The target is a bacterial helicase-related protein.

Target sequence: QRKTSFPLLIFLPEISKGQQFVAILEREFPDEKIGFVSSQTENRLEIVQGFRDRTITILVSTTILERGVTFPMVDVMVVQAN

Starting nanobody, numbered sequentially along the chain: QVQLQESGGGLVQAGGSLRLSCAASGRTSSVRIVAWFRQTPGKEREFVAAIGAKGGSTLYADSVKGRLTISRGNAKNTVSLQMNVLKPDDTAVYYCAAIALVGGRFSTYWGQGTQVTVSS

The two are predicted to dock like this:
Amino acid sequence: QRKTSFPLLIFLPEISKGQQFVAILEREFPDEKIGFVSSQTENRLEIVQGFRDRTITILVSTTILERGVTFPMVDVMVVQAN
Amino acid sequence: QVQLQESGGGLVQAGGSLRLSCAASGRTSSVRIVAWFRQTPGKEREFVAAIGAKGGSTLYADSVKGRLTISRGNAKNTVSLQMNVLKPDDTAVYYCAAIALVGGRFSTYWGQGTQVTVSS
Repeated sequence: QRKTSFPLLIFLPEISKGQQFVAILEREFPDEKIGFVSSQTENRLEIVQGFRDRTITILVSTTILERGVTFPMVDVMVVQAN
Repeated sequence: QVQLQESGGGLVQAGGSLRLSCAASGRTSSVRIVAWFRQTPGKEREFVAAIGAKGGSTLYADSVKGRLTISRGNAKNTVSLQMNVLKPDDTAVYYCAAIALVGGRFSTYWGQGTQVTVSS
């Protein structure tokens, strides 16, 4: 079952896969704001806040998000509620 | 409102080949990305390959690059995964997944999986 109506969170634990997947997402969703967060991301909190307030509509994360994040965590690249 | 059905799994000896198919039905024009994942017992799902609908862009996991090929199938609304030079480590349940966009809302869909078993 789909719980999140908008936006999309994708969790991919390997940084290289996350970066490459962002490239595909950019080609397929040119009108969407896409964020990428890894353990190496310096402005991580800004990106996560953008996802919470919907200025970023797709977030790809390769690392465990901080405890203060209030949206659902996902354990695979694609969220499925059903 | 997209249904995905995988097919083509089975038992094959190491070095052999299999071709998996993912057939989409329903509101298929909304599908923008199709991907394959695989999962072995006790492990998390592992990304295998993805293909974009518009640009035909492909992405492969390093562990399968050069041996597996994702492509659009001949039948409408199908995506194929050609698997060559299979190894016992490729044994897994293979899942097709899709990302769709309708009216600014994302939806993700998964198939039920197809078993691939590679014997030594």

All structures and binding effects described here come from prediction, and none has been measured.

The first step changes K to R at position 54, in the nanobody's CDR2. The calculation is about indifferent to the swap. K54 lies against target E28 and hydrogen bonds to it through its own backbone. Arginine keeps both contacts and adds a hydrogen bond to the E28 backbone, with no evident benefit. The starting design remains the reference, the best design so far and the one each new step is made from.

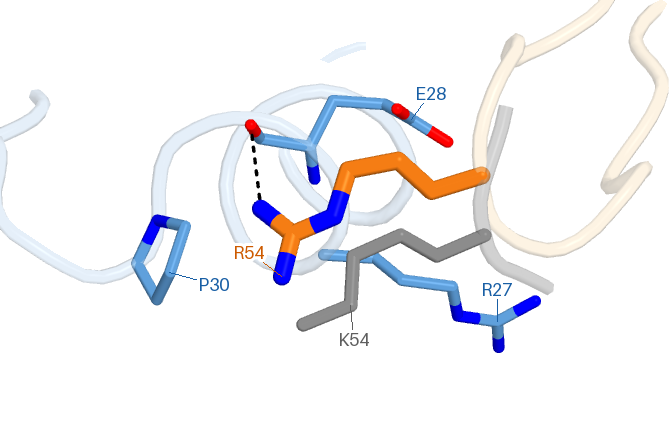
K to R at position 54, with the old side chain in gray, the new one in orange, and target R27, E28 and P30 in blue. These views use one predicted model apiece and draw its polar contacts as dashes; the text goes by what most predictions agree on, which may be fewer bonds.

Step two makes four mutations: R to Y at position 32, G to Y at 52, S to D at 57 and R to H at 105. The result is far inferior by the score. In the reference, binder R32 hydrogen bonds to the backbone of target E28 and rests on F29, while the other three only graze the target. The variant cannot be placed reliably, so its contacts are unknown and no single mutation can be blamed.

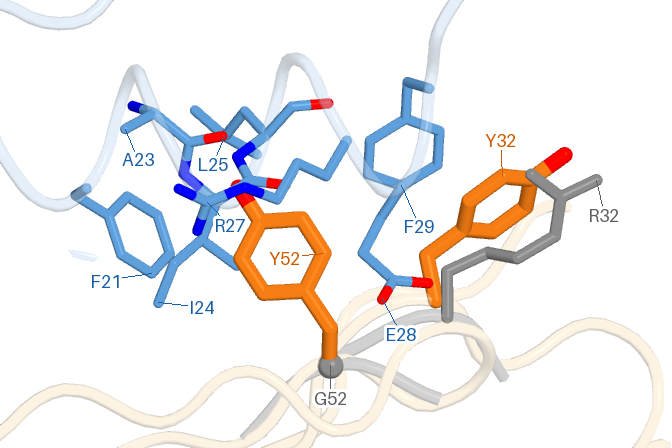
G to Y at 52 and R to Y at 32, overlaid on the reference pose near target I24, E28 and F29.

Next come L to F at position 59, I to P at 99, G to I at 104 and R to Y at 105. The calculation disfavors this set. Binder F59 adds target L12 and K17 to its neighbors, and Y105 settles against target S5 and F6. However, P99 trades target F21 and F29 for M77, and binder L101 also leaves F29. Losing cover on those aromatic rings may outweigh the gains.

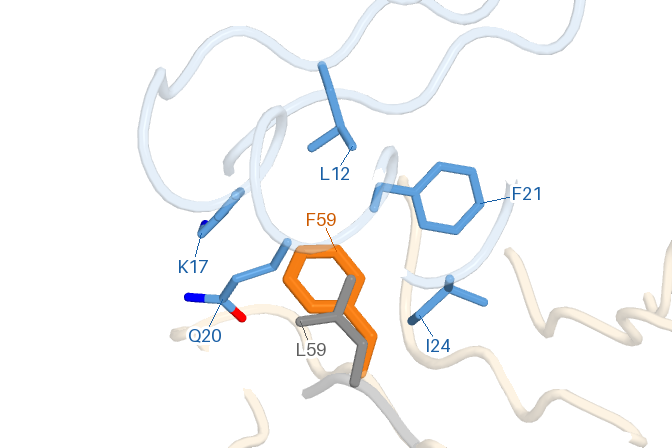
L to F at 59 among target L12, K17, Q20, F21 and I24.

Step four combines R to I at position 32, I to F at 99 and L to E at 101, and is strongly disfavored by the calculation. All three original side chains touch target F29, and I99 also reaches target L8 and F21. No trustworthy complex emerges. A bulkier ring and a new charge could each suit this hydrophobic patch poorly, but their effects cannot be separated.

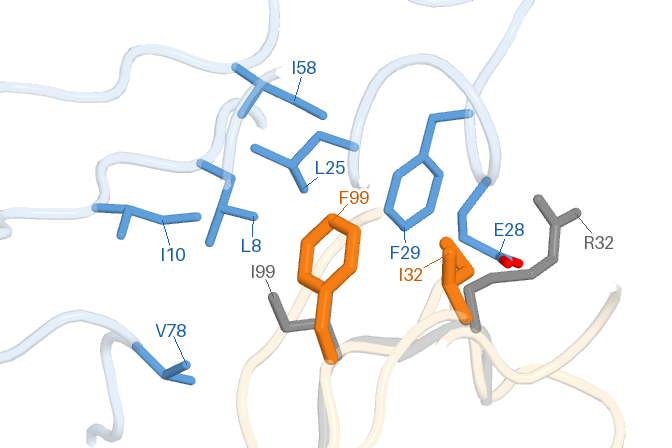
I to F at 99 and R to I at 32, overlaid on the reference pose near target L8, E28 and F29.

The fifth step tries I to L at position 33, G to D at 104 and F to Y at 106. By the score, it is far inferior. Binder I33 normally sits on target F21, I24, L25 and E28, along one helix, while F106 nestles among target P7, L8, F29, E32 and I58. Even modest changes in shape or polarity might upset such sites, though the variant's placement is too uncertain to tell.

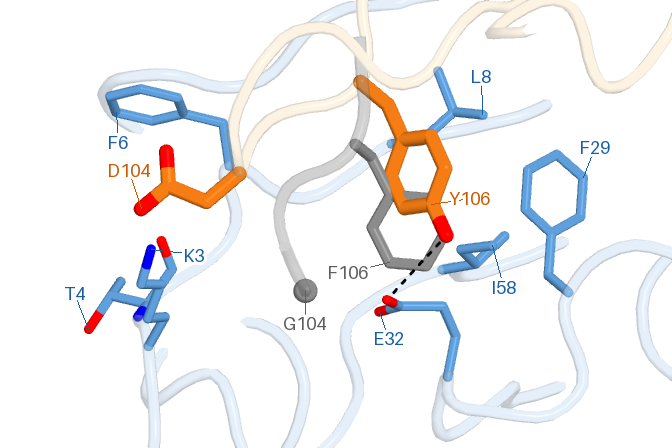
F to Y at 106 and G to D at 104 beside target F6, L8, F29, E32 and I58.

Step six takes S to D at position 57 on its own. The calculation favors it. Serine only brushes target I24 and R27, whereas aspartate packs against I24. That closer fit plausibly explains the gain, even though binder I33 slips off I24 and binder I99 off target F29. This mutation was also part of step two, a reminder that a losing group can hide a useful change. The D57 design becomes the reference.

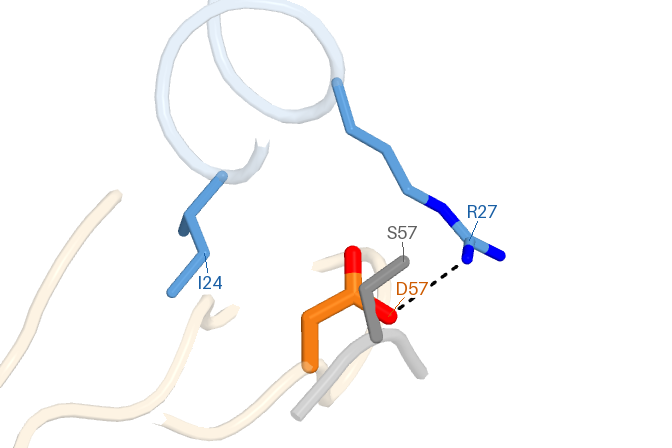
S to D at 57 next to target I24 and R27.

Step seven brings A to L at position 53, G to S at 55, G to R at 104 and S to T at 107. This design is superior by the score. Binder L53 gains a backbone hydrogen bond to target E28. S55 keeps glycine's backbone bond to E28, adds one through its hydroxyl and leans on target R27. Binder I33 and I99 regain target I24 and F29, respectively.

In CDR3, R104 makes only glancing contact, and T107 loses the backbone bond that serine made to target D75. The richer network around E28 is a reasonable explanation, but no mutation is tested alone. All four carry forward into the new reference.

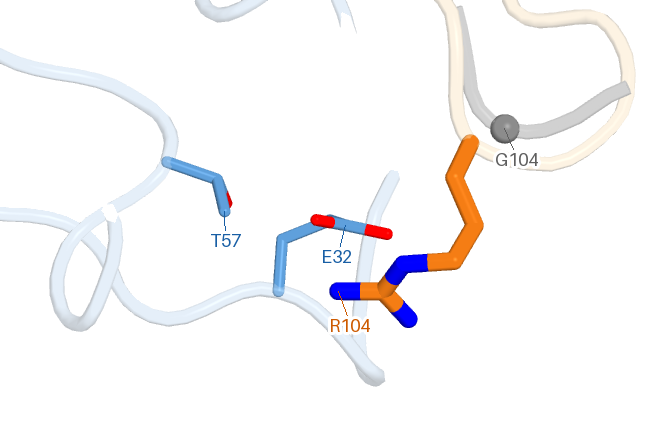
G to R at 104 with target E32 and T57.

The eighth step changes R to H at position 32, K to R at 54 and T to M at 58. It comes out about level by the score. H32 preserves arginine's contacts with target E28 and F29 and engages E28 further, R54 adds packing on E28, and M58 skims target I24 just as threonine did. More contact with E28 brings no clear predicted gain here, and the reference stays.

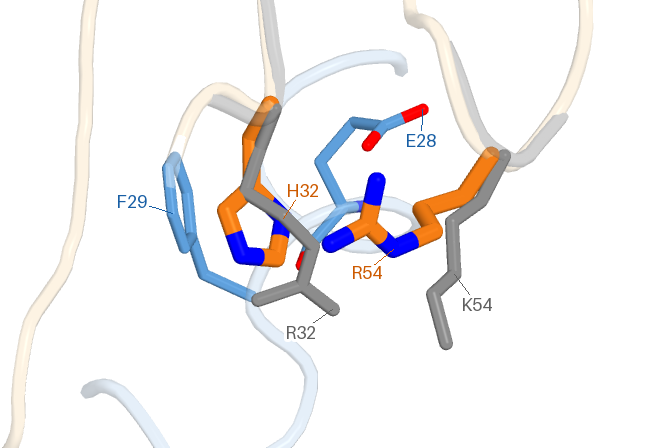
R to H at 32 and K to R at 54 beside target E28 and F29.

Step nine introduces G to F at position 56, L to Y at 59, L to Y at 101 and F to A at 106. The calculation disfavors it heavily. In the reference, L59 rests on target K17, Q20 and F21, L101 on target F29, and F106 in the site around target L8 and I58. Alanine cannot fill the space of a ring, and the other mutations all add bulk. Without a dependable model of the complex, either could be the cause.

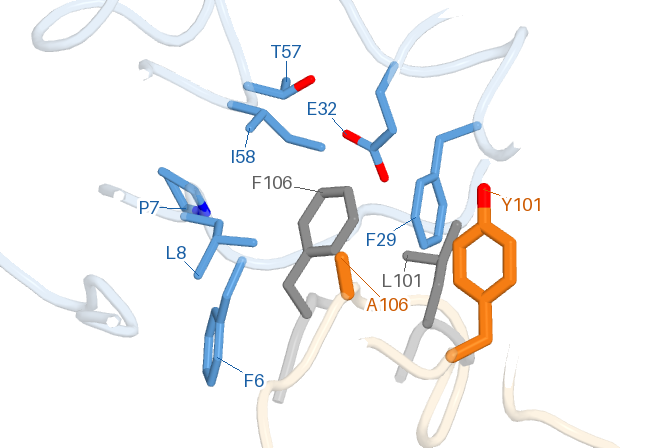
F to A at 106 and L to Y at 101 near target P7, L8, F29 and I58.

In step ten, the mutations are I to K at position 33, G to S at 52, L to I at 53 and S to L at 55. The variant is far inferior by the score, and its position on the target is unresolved. Lysine would bring a charge to where I33 meets target F21, I24 and L25, and L55 lacks the hydroxyl that bonds to target E28. Both are plausible costs, though neither is isolated.

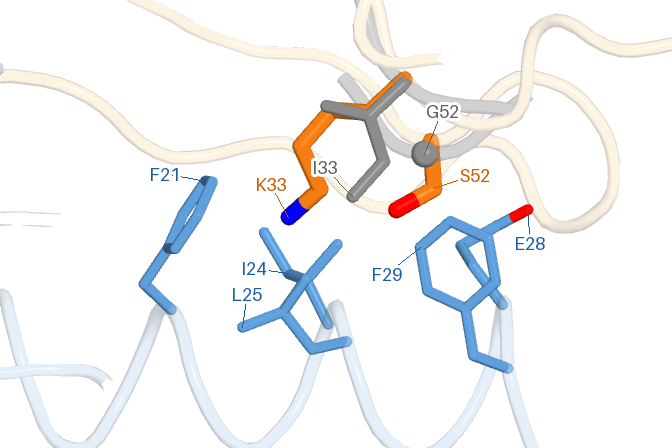
I to K at 33 and G to S at 52, overlaid on the reference pose near target F21, I24, L25 and E28.

Step eleven returns to position 54 with K to S. The calculation has no real preference, so the reference is kept. The backbone hydrogen bond to target E28 survives, and serine adds a side-chain bond to the same residue. With lysine, arginine and serine all faring alike, this position seems to contribute mainly through its backbone.

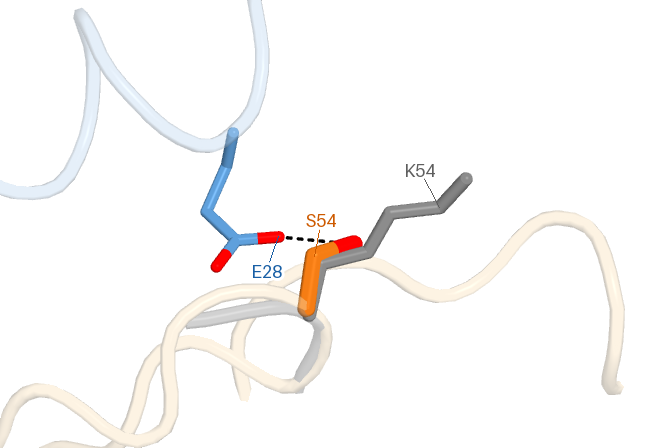
K to S at 54 next to target E28.

Step twelve is a single mutation, F to W at position 106, and it is strongly disfavored by the calculation. Tryptophan still touches target L8, F29, E32 and I58, and adds packing on F6 and T57 and a hydrogen bond to the T57 backbone. But it loses target P7 and the backbone-to-backbone bond with F6, while binder F47 parts from target L12. The larger ring appears to shift how the nanobody sits, at a cost its new contacts do not repay.

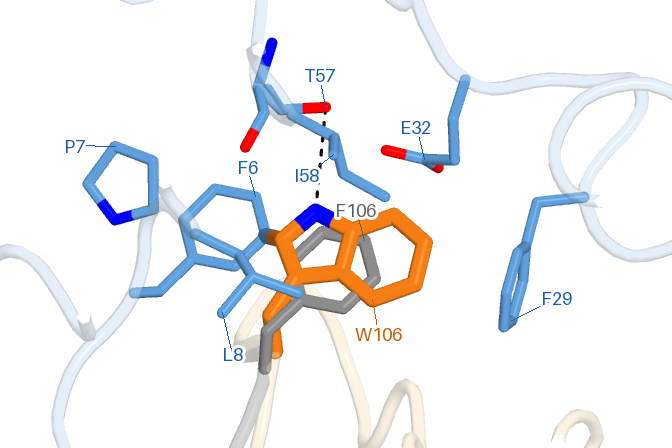
F to W at 106 among target F6, P7, L8, F29, T57 and I58.

The thirteenth step makes G to E at position 56, R to S at 104 and F to G at 106. It is inferior by the score. Positions 56 and 104 hardly meet the target before or after. G106 gives up the ring's packing and the backbone bond with target F6, and binder I99 loses target L8. The vacated site is the likeliest cause, although the other mutations may contribute.

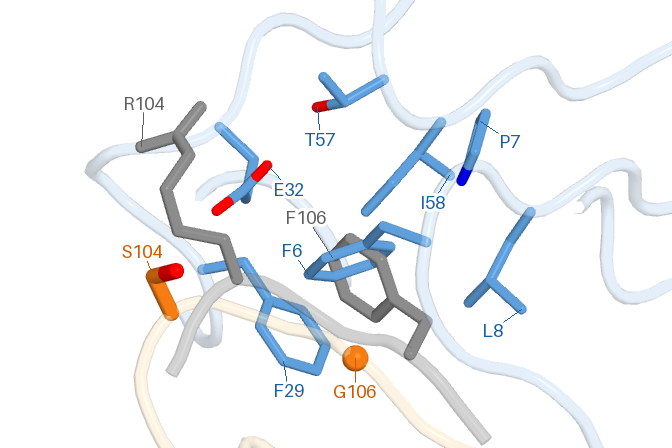
F to G at 106 and R to S at 104 near target F6, P7, L8, F29 and I58.

Step fourteen joins G to L at position 56, A to R at 98, I to S at 99 and F to G at 106. The calculation disfavors this by a wide margin. Along with the ring at 106, the binder loses the packing of I99 on target L8, F29 and M77. Neither S99 nor R98 holds a lasting contact, and L56 remains peripheral. Other contacts go too, including binder R105 on target F6. Removing two hydrophobic side chains together probably undermines CDR3's fit.

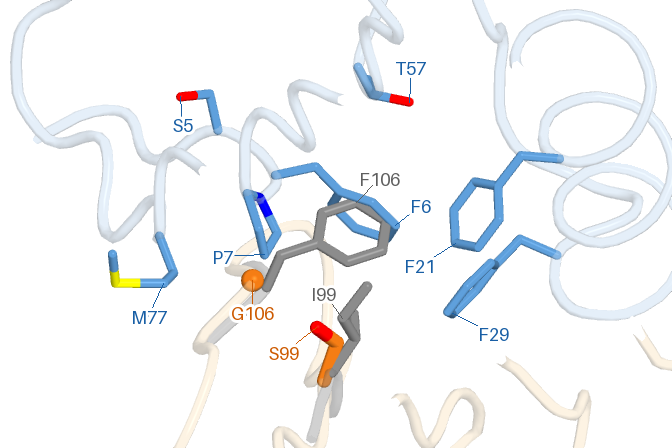
F to G at 106 and I to S at 99 with target F6, F21, F29 and M77.

Next are I to L at position 33, G to Y at 56, L to Y at 59 and T to W at 108. The combination is inferior by the score. L33 only grazes the target helix that isoleucine packed against, and Y59 moves from target K17, Q20 and F21 to I24. W108 keeps target M77 but drops threonine's hydrogen bonds to D75, and binder F37 loses M77. Y56 finds no stable partner. The cost seems to be spread over several sites.

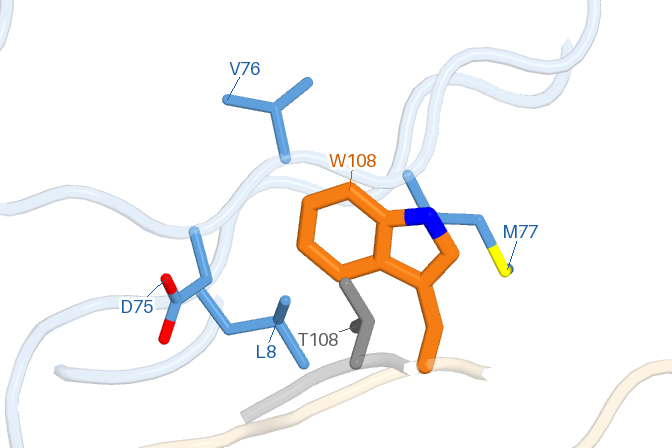
T to W at 108 beside target L8, D75, V76 and M77.

Step sixteen tests I to A at position 33, L to I at 53, G to P at 56 and L to I at 59. These are sharply disfavored by the calculation, which yields no convincing arrangement of the two proteins. Alanine would shorten I33's reach to the target helix, proline could constrain the CDR2 loop that bonds to target E28, and I59 reshapes the side chain facing target Q20 and F21. Which matters most is unknown.

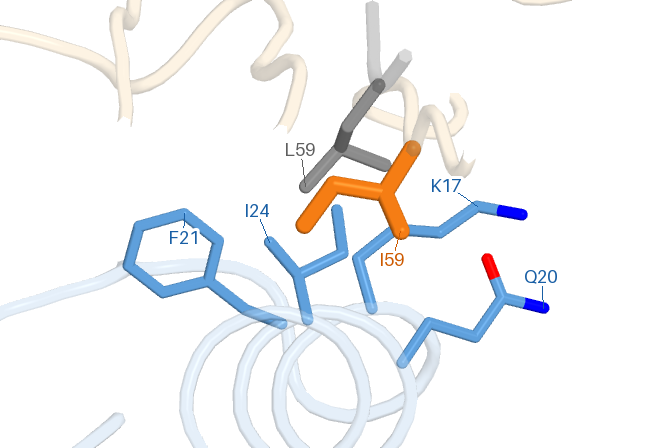
L to I at 59 near target K17, Q20, F21 and I24.

Step seventeen changes R to L at position 32, L to N at 53 and T to N at 108. By the score, the design is far inferior. In the reference, R32 and L53 hydrogen bond to target E28, while T108 bonds to target D75 and lies against M77. The variant has no reliable pose, so contacts cannot explain the drop.

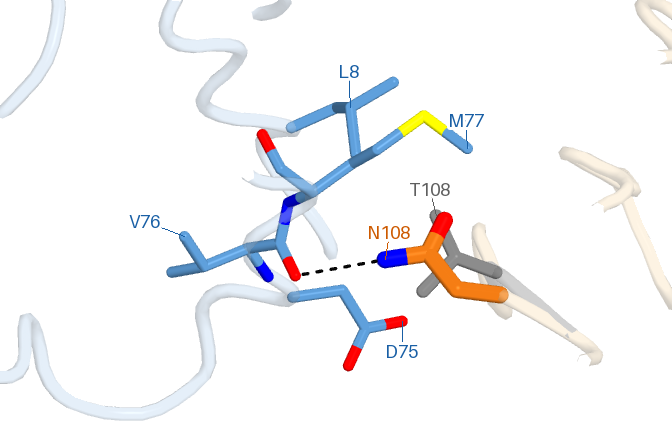
T to N at 108 with target L8, D75, V76 and M77.

Step eighteen makes R to K at position 32, D to V at 57 and T to V at 108. The calculation favors the trio, and it becomes the reference. K32 stays on target F29 but loses the bond to the E28 backbone. V57 stays on target I24 but gives up the salt bridge to target R27 that D57 had formed in the previous reference. V108 stays on target M77 and lets go of D75. Elsewhere, binder I99 gains target F21, and L53 loses its bond to target E28.

Each mutation sheds polar contacts and keeps a hydrophobic one. Exposed polar contacts compete with water and can be worth little, so valine may simply be a better neighbor for target I24 and M77. The credit still belongs to the three mutations as a group.

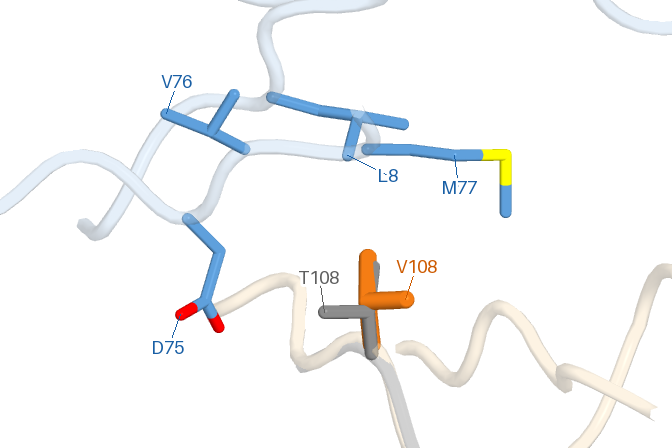
T to V at 108 beside target L8, D75, V76 and M77.

That design is the best overall and far superior to the start by the score, with a moderately confident predicted interface. It carries K32, L53, S55, V57, R104, T107 and V108 as its changes from the starting nanobody.

Final sequence: QVQLQESGGGLVQAGGSLRLSCAASGRTSSVKIVAWFRQTPGKEREFVAAIGLKSGVTLYADSVKGRLTISRGNAKNTVSLQMNVLKPDDTAVYYCAAIALVGRRFTVYWGQGTQVTVSS

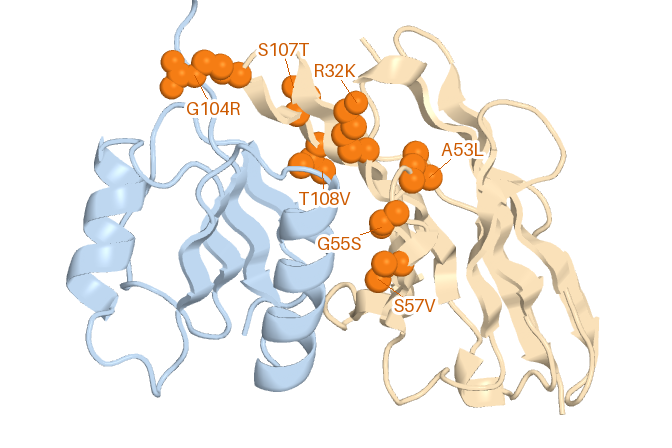
The whole final complex, with the target in pale blue, the nanobody in pale orange and the side chains that differ from the start as orange spheres.

For this target, the predictions favor a binder that covers its hydrophobic surface with side chains of closely matched size. The clearest case is F106, which fits among target P7, L8, F29 and I58 while its backbone pairs with target F6. Isoleucine suits position 33, against the target helix, and position 99, between target L8, F21, F29 and M77. Leucine suits 59, on target F21, and 101, on target F29. Framework residues F37 and F47 extend the surface toward target M77 and L12, and D62 pairs with target K17, although none of these three was varied.

Around that core, the predictions favor a CDR2 backbone that hydrogen bonds to target E28, with serine at 55 adding its hydroxyl. The best design also has valines at 57 and 108 and a long, basic side chain at 32 resting on target F29. Position 54 tolerates quite different side chains.

The predictions argue against enlarging F106 to tryptophan and, on the weaker evidence of grouped mutations, against shrinking it or changing the shape or polarity of I33, L59, I99 and L101. They also give little reason to add hydrogen bonds for their own sake, particularly where doing so disturbs the packing.